Q: A tyrosine on one strand of elongation factor P from Agathobacter rectalis sits among several side chains of a 70-residue helical minibinder.
The target, possibly one domain of the protein, is: MISAGDFRNGVTIEFEGNIYQIIEFQHVKPGKGAAFVRTKLKNIISGGVVEKTFRPTEKCPTAHIDRKDMQYLYADDDFYHFMDVETYDQIDLPKDEVGDALKFVKENEMCKVCSHKGNVFAVEPPLFVELTVTETEPGFKGDTATGATKPATVETGATVYVPLFVETDDVIKIDTRTGEYLSRV
The starting binder is: SPEAAREILRRLEELKRRFAAFAKPVEAYARVIMRLLRRGTPEGMRRAMRALRFMERFLERKERAWRRRR

The two are predicted to dock like this:
Amino acid sequence: MISAGDFRNGVTIEFEGNIYQIIEFQHVKPGKGAAFVRTKLKNIISGGVVEKTFRPTEKCPTAHIDRKDMQYLYADDDFYHFMDVETYDQIDLPKDEVGDALKFVKENEMCKVCSHKGNVFAVEPPLFVELTVTETEPGFKGDTATGATKPATVETGATVYVPLFVETDDVIKIDTRTGEYLSRV
Amino acid sequence: SPEAAREILRRLEELKRRFAAFAKPVEAYARVIMRLLRRGTPEGMRRAMRALRFMERFLERKERAWRRRR
């Protein structure tokens, strides 16, 4: 339980049948009337943001979010398959629910699978990955354009824009949050 | 190929014997490998081999960690 007077950004609460992360809050003490907390709440499942005003003494349950380390085993036509590396329980997640979260994740790599009361709502890839380039065009020798990039396909099938000197079969480090090339390995 | 599948099964049985003390993860990985082999495709076999190699490394790490706690 947390009082609205104690809200901080990043705190997760249960409110009106949904799970929200607090992304903004403002304590207001008007010249007339009771103090209140104006809050922006991001629904962690839908991504939708709503504004809600609370009394400072109003209490909400904090949401317990399980983030479990799970090995990405493989994909079939409809599902991604995972295994918890501590319990060895296996789950499958519909591709529609996972979306693009695994576009940079190789089979047998680790992810965080996020759930609330046993209901999975997100898959978080590793922050950084190292992937082999499977296809890219040759760069131009003598090209002096600073910051020039070209598309490359990596072993997971995703596209990453890379410097012109990167070649097929190079291993590259990628920031999975941005999809950006970081370095050649 | 039938030869590749038999080799994967042979290595799996070797890992089961070598890591018998870690029955739960051994059984879990064996189920995954068998599922991939039952697909009967070259891709299924490649995935099964990759899972087998991962299983070996994973169990070796667990064995080393277990020894350090003693």
């Amino acid at each position: 339980m947390i009082s609205a007077g104690d809200f901080r950004n990043g705190v997760t609460i249960e409110f009106e049948g949904n799970i929200y992360q607090i992304i903004e809050f403002q304590h207001v003490k008007p010249g007339k009337g009771a103090a209140f907390v104006r809050t922006k709440l991001k629904n962690i499942i839908s991504g939708g943001v709503v504004e809600k005003t609370f009394r400072p003494t109003e209490k909400c349950p904090t949401a317990h979010i399980d983030r479990k380390d799970m090995q990405y085993l493989y994909a079939d036509d409809d599902f991604y398959h995972f295994m918890d590396v501590e319990t060895y329980d296996q789950i499958d997640l519909p591709k529609d629910e996972v979306g693009d979260a695994l576009k940079f994740v190789k089979e047998n790599e680790m992810c965080k699978v996020c759930s609330h009361k046993g209901n999975v709502f997100a898959v978080e890839p590793p922050l950084f990955v190292e992937l082999t380039v499977t296809e890219t065009e040759p760069g131009f020798k003598g090209d002096t354009a600073t910051g020039a990039t070209k598309p490359a396909t990596v072993e997971t099938g995703a596209t990453v824009y890379v410097p012109l000197f990167v070649e097929t079969d190079d291993v590259i480090k990628i920031d999975t949050r941005t999809g950006e090339y970081l370095s050649r390995v | 190929s039938p030869e590749a599948a038999r080799e994967i099964l042979r290595r799996l049985e070797e890992l089961k014997r070598r890591f018998a003390a870690f029955a739960k993860p051994v059984e879990a990985y064996a189920r995954v490998i068998m599922r991939l082999l039952r697909r009967g495709t070259p891709e299924g076999m490649r995935r099964a081999m990759r899972a087998l190699r991962f299983m070996e490394r994973f169990l070796e790490r667990k064995e080393r960690a277990w020894r350090r706690r003693r």
How do they meet?

A: That tyrosine is the target's Y88, contacted by the binder's K24, P25, A28 and F58. The binder's second and third helices cover a patch of strands and loops that also includes target Q71, L73, Y74, M83, E107 and N108. All structures and binding changes here are computational predictions, not observations.

Q: Each step makes one swap in the parent sequence, the best design so far. What does Y29R do?

A: The modelled interface deteriorates sharply. Y29, on helix 2, hydrogen-bonds to target Q71 and rests against Q71 and M83, while the arginine variant has no reliable placement. A flexible, charged chain is probably a poor substitute for a ring beside methionine.

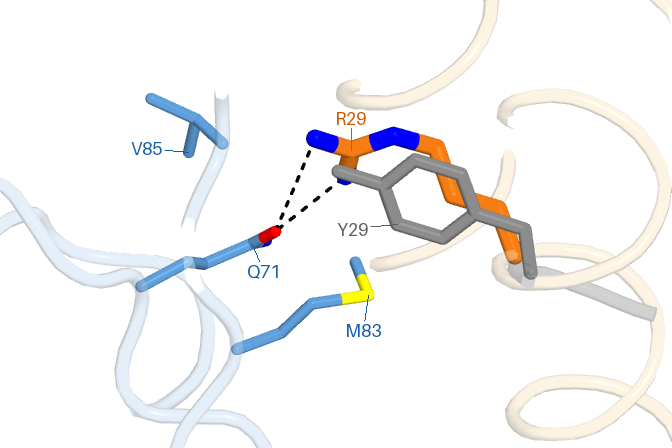
Y29R near target Q71, M83 and V85, with the old side chain gray, the new one orange and target residues blue. Each close-up shows one of several predicted models, with close polar atoms joined by dashes; the discussion ignores those that don't recur across predictions.

Q: And R35W, further along that helix?

A: It is predicted to bind far more weakly. R35 lies against target Y74 and hydrogen-bonds to it. With tryptophan, the binding arrangement is uncertain; the rigid ring may be unable to reproduce arginine's polar reach.

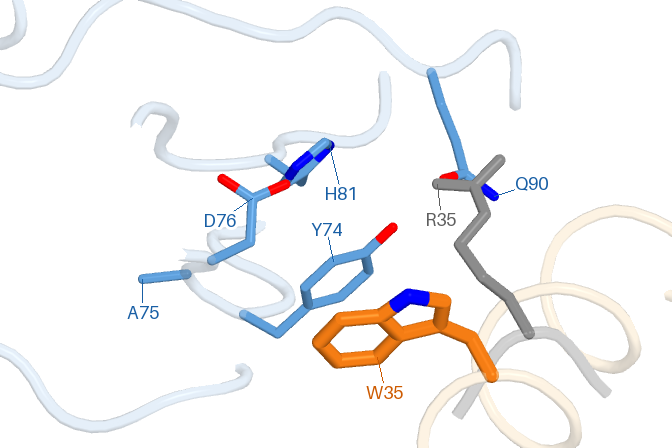
R35W with target Y74, A75, D76, H81 and Q90.

Q: What about R50H on helix 3?

A: The calculation strongly disfavors it. R50 forms a salt bridge with E107 in a target loop. Histidine is shorter and mostly uncharged, which may explain why no convincing complex emerges.

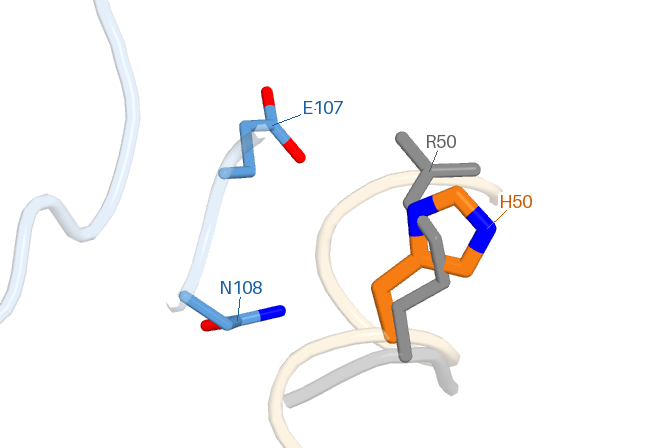
R50H beside target E107 and N108.

Q: How does A28E fare?

A: It is predicted to destabilize the complex severely. A28 sits against target Y88, and the glutamate variant cannot be positioned with confidence. A longer, charged side chain likely fits badly so close to the ring.

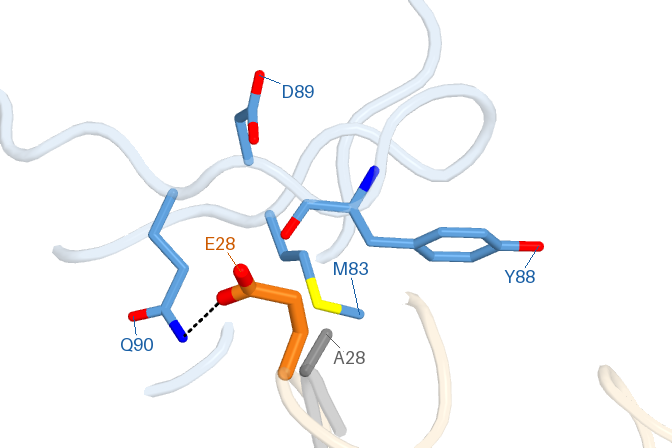
A28E with target M83, Y88, D89 and Q90.

Q: What happens with R35A?

A: This is expected to be a weaker binder, though the drop is smaller than with tryptophan. Its placement is again doubtful. Alanine cannot supply arginine's hydrogen bond to target Y74, and the two swaps together suggest that arginine's length and polar tip matter.

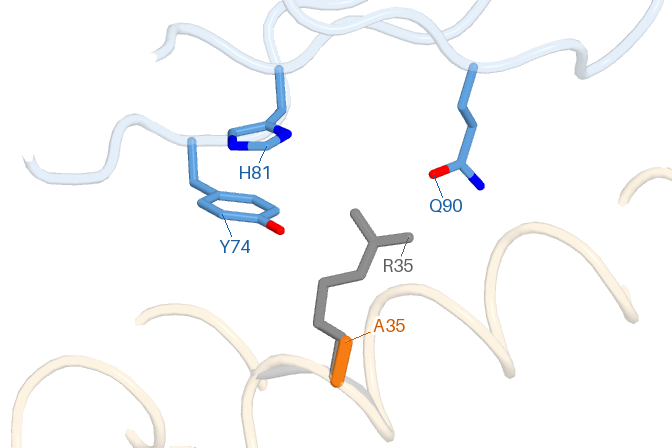
R35A, laid onto the earlier design's pose, with target Y74, H81 and Q90.

Q: And V32N?

A: The modelled interface deteriorates. V32, on helix 2, makes a hydrophobic contact with target L73, whereas the asparagine variant has no dependable fit. Leucine's side chain offers an amide no hydrogen-bonding partner, a plausible cause.

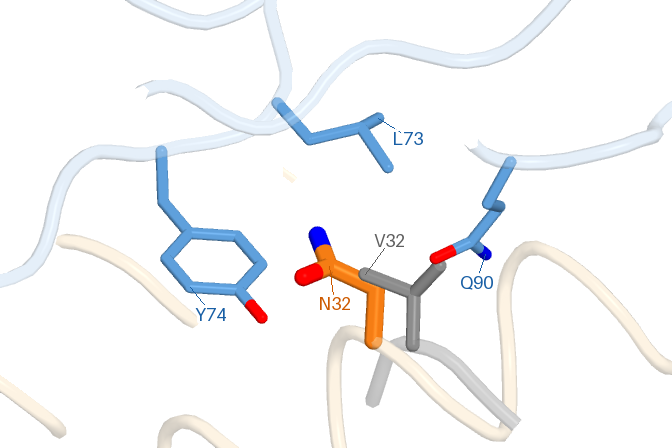
V32N near target L73, Y74 and Q90.

Q: What of its neighbour, with R31K?

A: Predicted binding is about the same. R31 only grazes target Y88 and Q90, and lysine keeps no lasting contact, so there seems to be little to lose.

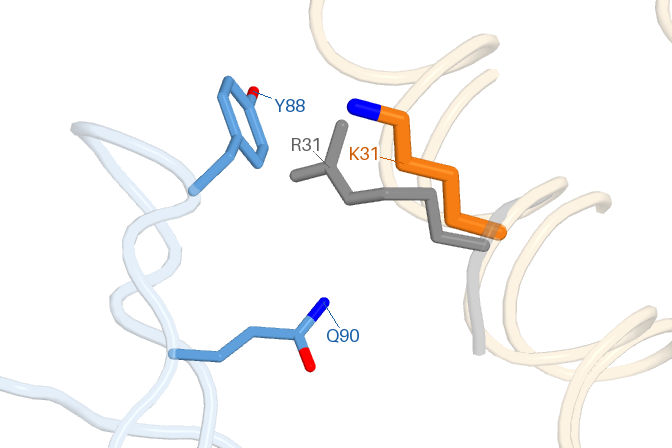
R31K with target Y88 and Q90.

Q: What does F54L do?

A: It is expected to be a much weaker binder. F54, on helix 3, lies against target Q71 and N108. Leucine leaves the complex poorly defined, perhaps because it lacks a broad, flat face to cover those amides.

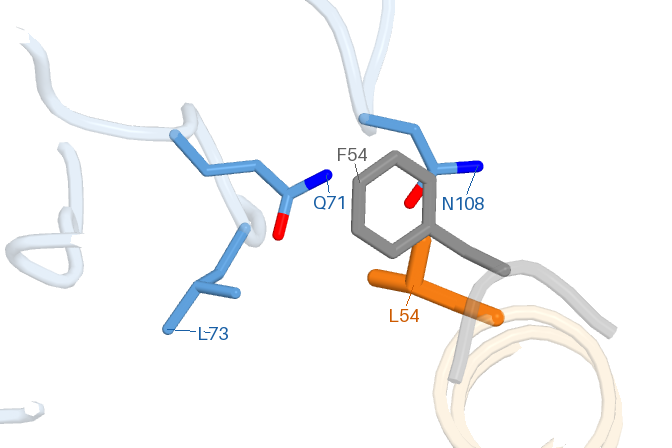
F54L near target Q71, L73 and N108.

Q: And F54W?

A: The calculation has no real preference. Tryptophan keeps the contacts with target Q71 and N108 and adds a hydrogen bond to the N108 backbone, without a clear gain. An aromatic ring appears to be what counts, and F54 stays.

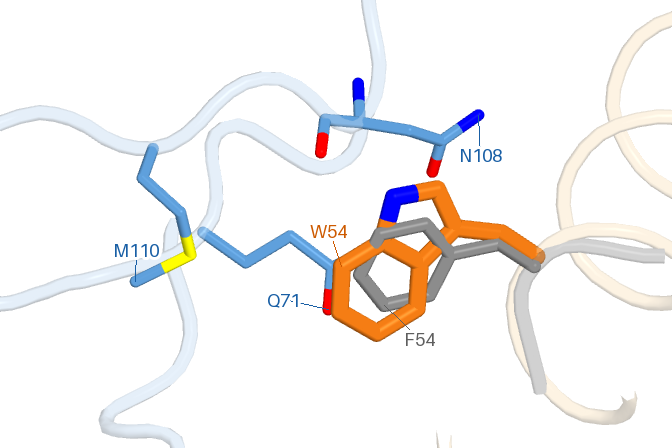
F54W with target Q71, N108 and M110.

Q: How about P25A?

A: The variant is predicted to bind much more weakly. P25, on helix 2, rests on target Y88, and with alanine the binder's position becomes unclear. Proline rings often pair well with aromatic rings, and a methyl group probably offers too little surface.

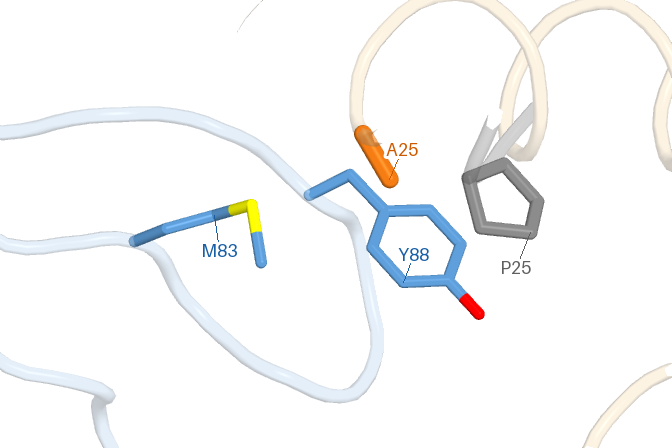
P25A near target M83 and Y88.

Q: What comes of R47Q?

A: The modelled interface improves. R47, on helix 3, hydrogen-bonds to the backbone of target A75, and both touches E107 and forms a salt bridge with it. Glutamine keeps the backbone bond and hydrogen-bonds to E107 instead. With the binder's R50 already pairing with that glutamate, a shorter, neutral donor may fit more comfortably. Q47 joins the parent sequence.

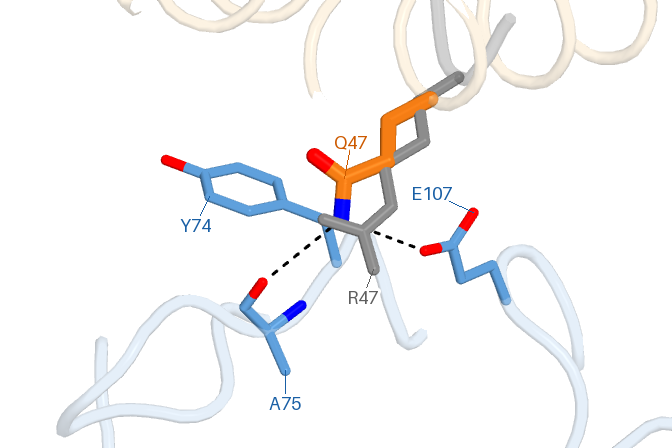
R47Q with target Y74, A75 and E107.

Q: On that new parent, what does A28S do?

A: The predicted stability of the complex hardly changes. A28 here touches target M83 and Y88; serine keeps only Y88, while the binder's K24 gains a hydrogen bond to the backbone of target T87. Set beside glutamate, this suggests the position needs something small. Alanine is retained.

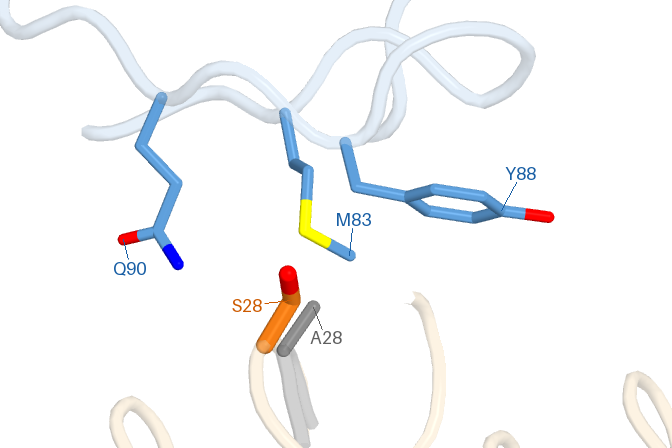
A28S near target M83, Y88 and Q90.

Q: And A51L?

A: It is strongly favored by the calculation. A51, on helix 3, just brushes target N108, and leucine comes lightly against Q71, L73 and N108. It may fill spare room, though such faint contacts do not explain so large a gain. L51 is carried forward alongside Q47.

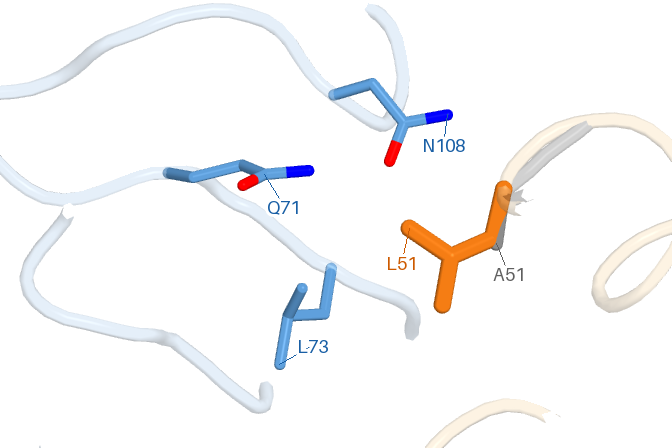
A51L with target Q71, L73 and N108.

Q: What about P25G?

A: It is predicted to destabilize the complex greatly. Glycine scarcely reaches target Y88, where proline sat firmly, and the binder's F58 loses its contact with Y88 too. As with alanine, the likely problem is losing proline's ring, and perhaps its rigidity.

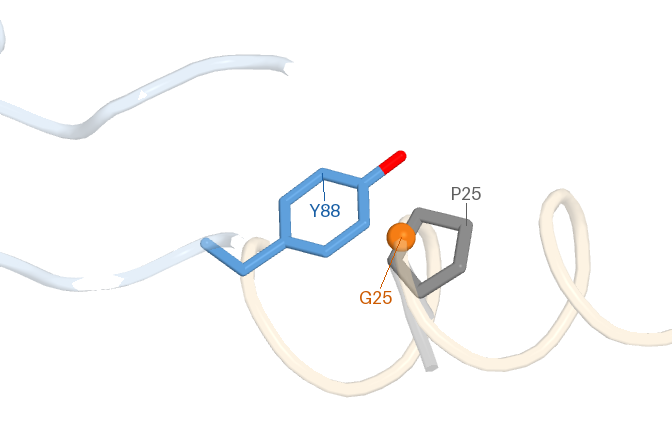
P25G beside target Y88.

Q: Does F19Y, on helix 1, change anything?

A: Expected binding stays level. Neither ring makes a persistent contact with the target, so the added hydroxyl presumably has nothing there to engage. F19 remains.

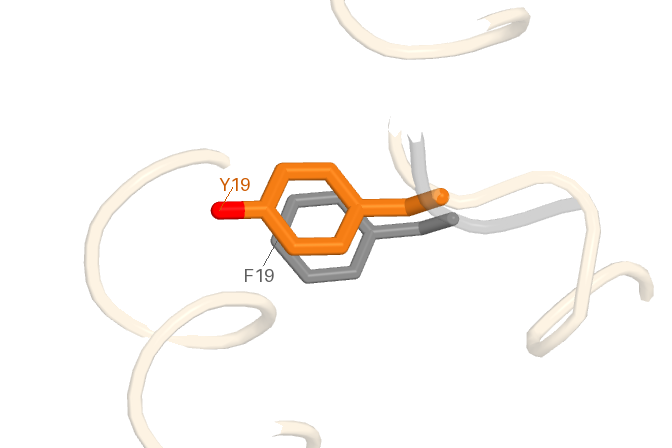
F19Y, with no target residue close enough to draw.

Q: And R17A on the same helix?

A: The modelled interface is essentially unaffected. Both arginine and alanine stay clear of the target, so this charge appears dispensable for the predicted binding. The parent sequence keeps R17.

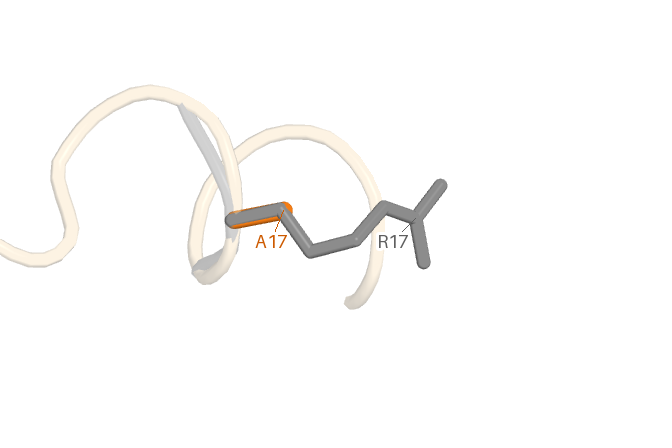
R17A, with no target residue near enough to show.

Q: What does R31L do?

A: It is neither favored nor disfavored. R31 here only skims target Q90, and leucine forms no stable contact. As lysine suggested, this position seems peripheral, and the swap is not kept.

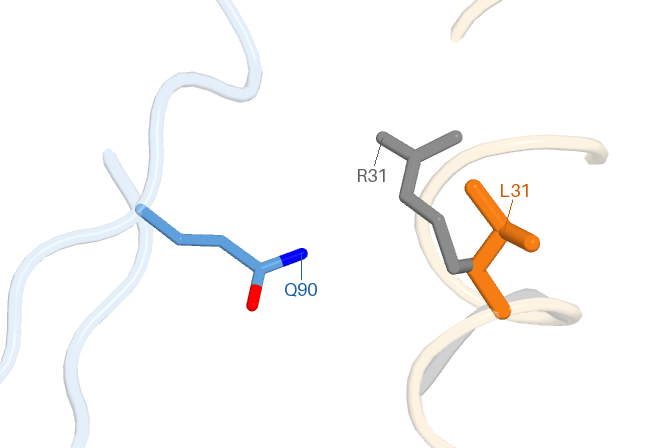
R31L near target Q90.

Q: Which design comes out best overall?

A: The one carrying R47Q and A51L. It has a confidently modelled interface and is predicted to bind far more tightly than the starting binder.
Its sequence is: SPEAAREILRRLEELKRRFAAFAKPVEAYARVIMRLLRRGTPEGMRQAMRLLRFMERFLERKERAWRRRR

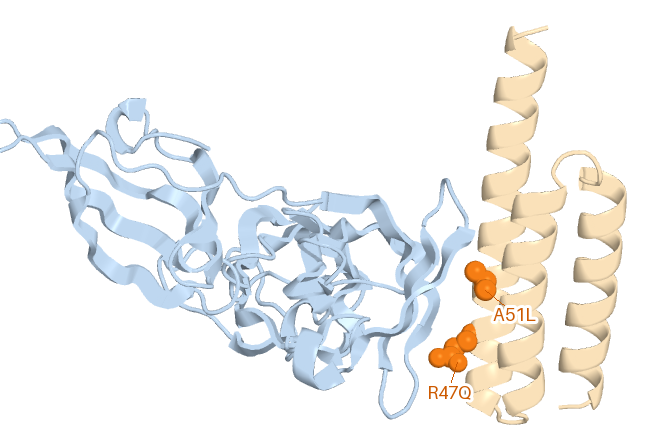
The final complex, with the target pale blue, the binder pale orange and the side chains that differ from the start as orange spheres.

Q: So what does this target want from a binder?

A: On helix 2, the predictions favor proline at 25 and a small residue at 28 against target Y88, tyrosine at 29 against Q71 and M83, hydrophobic valine at 32 against L73 and Y74, and arginine at 35 to hydrogen-bond with Y74 and Q90. The binder's K24 and F58 also contact Y88, and its L36 contacts Y74, but no swap tests them.

On helix 3, they favor glutamine at 47 for the target's A75 backbone and E107, arginine at 50 for the salt bridge to E107, leucine over alanine at 51, and an aromatic ring at 54 over Q71 and N108. Binder positions 17, 19 and 31 tolerate the swaps tried.

The calculation argues against giving up the rings at 25, 29 and 54, putting a long, charged residue at 28 or a polar amide at 32, and replacing the arginines at 35 and 50.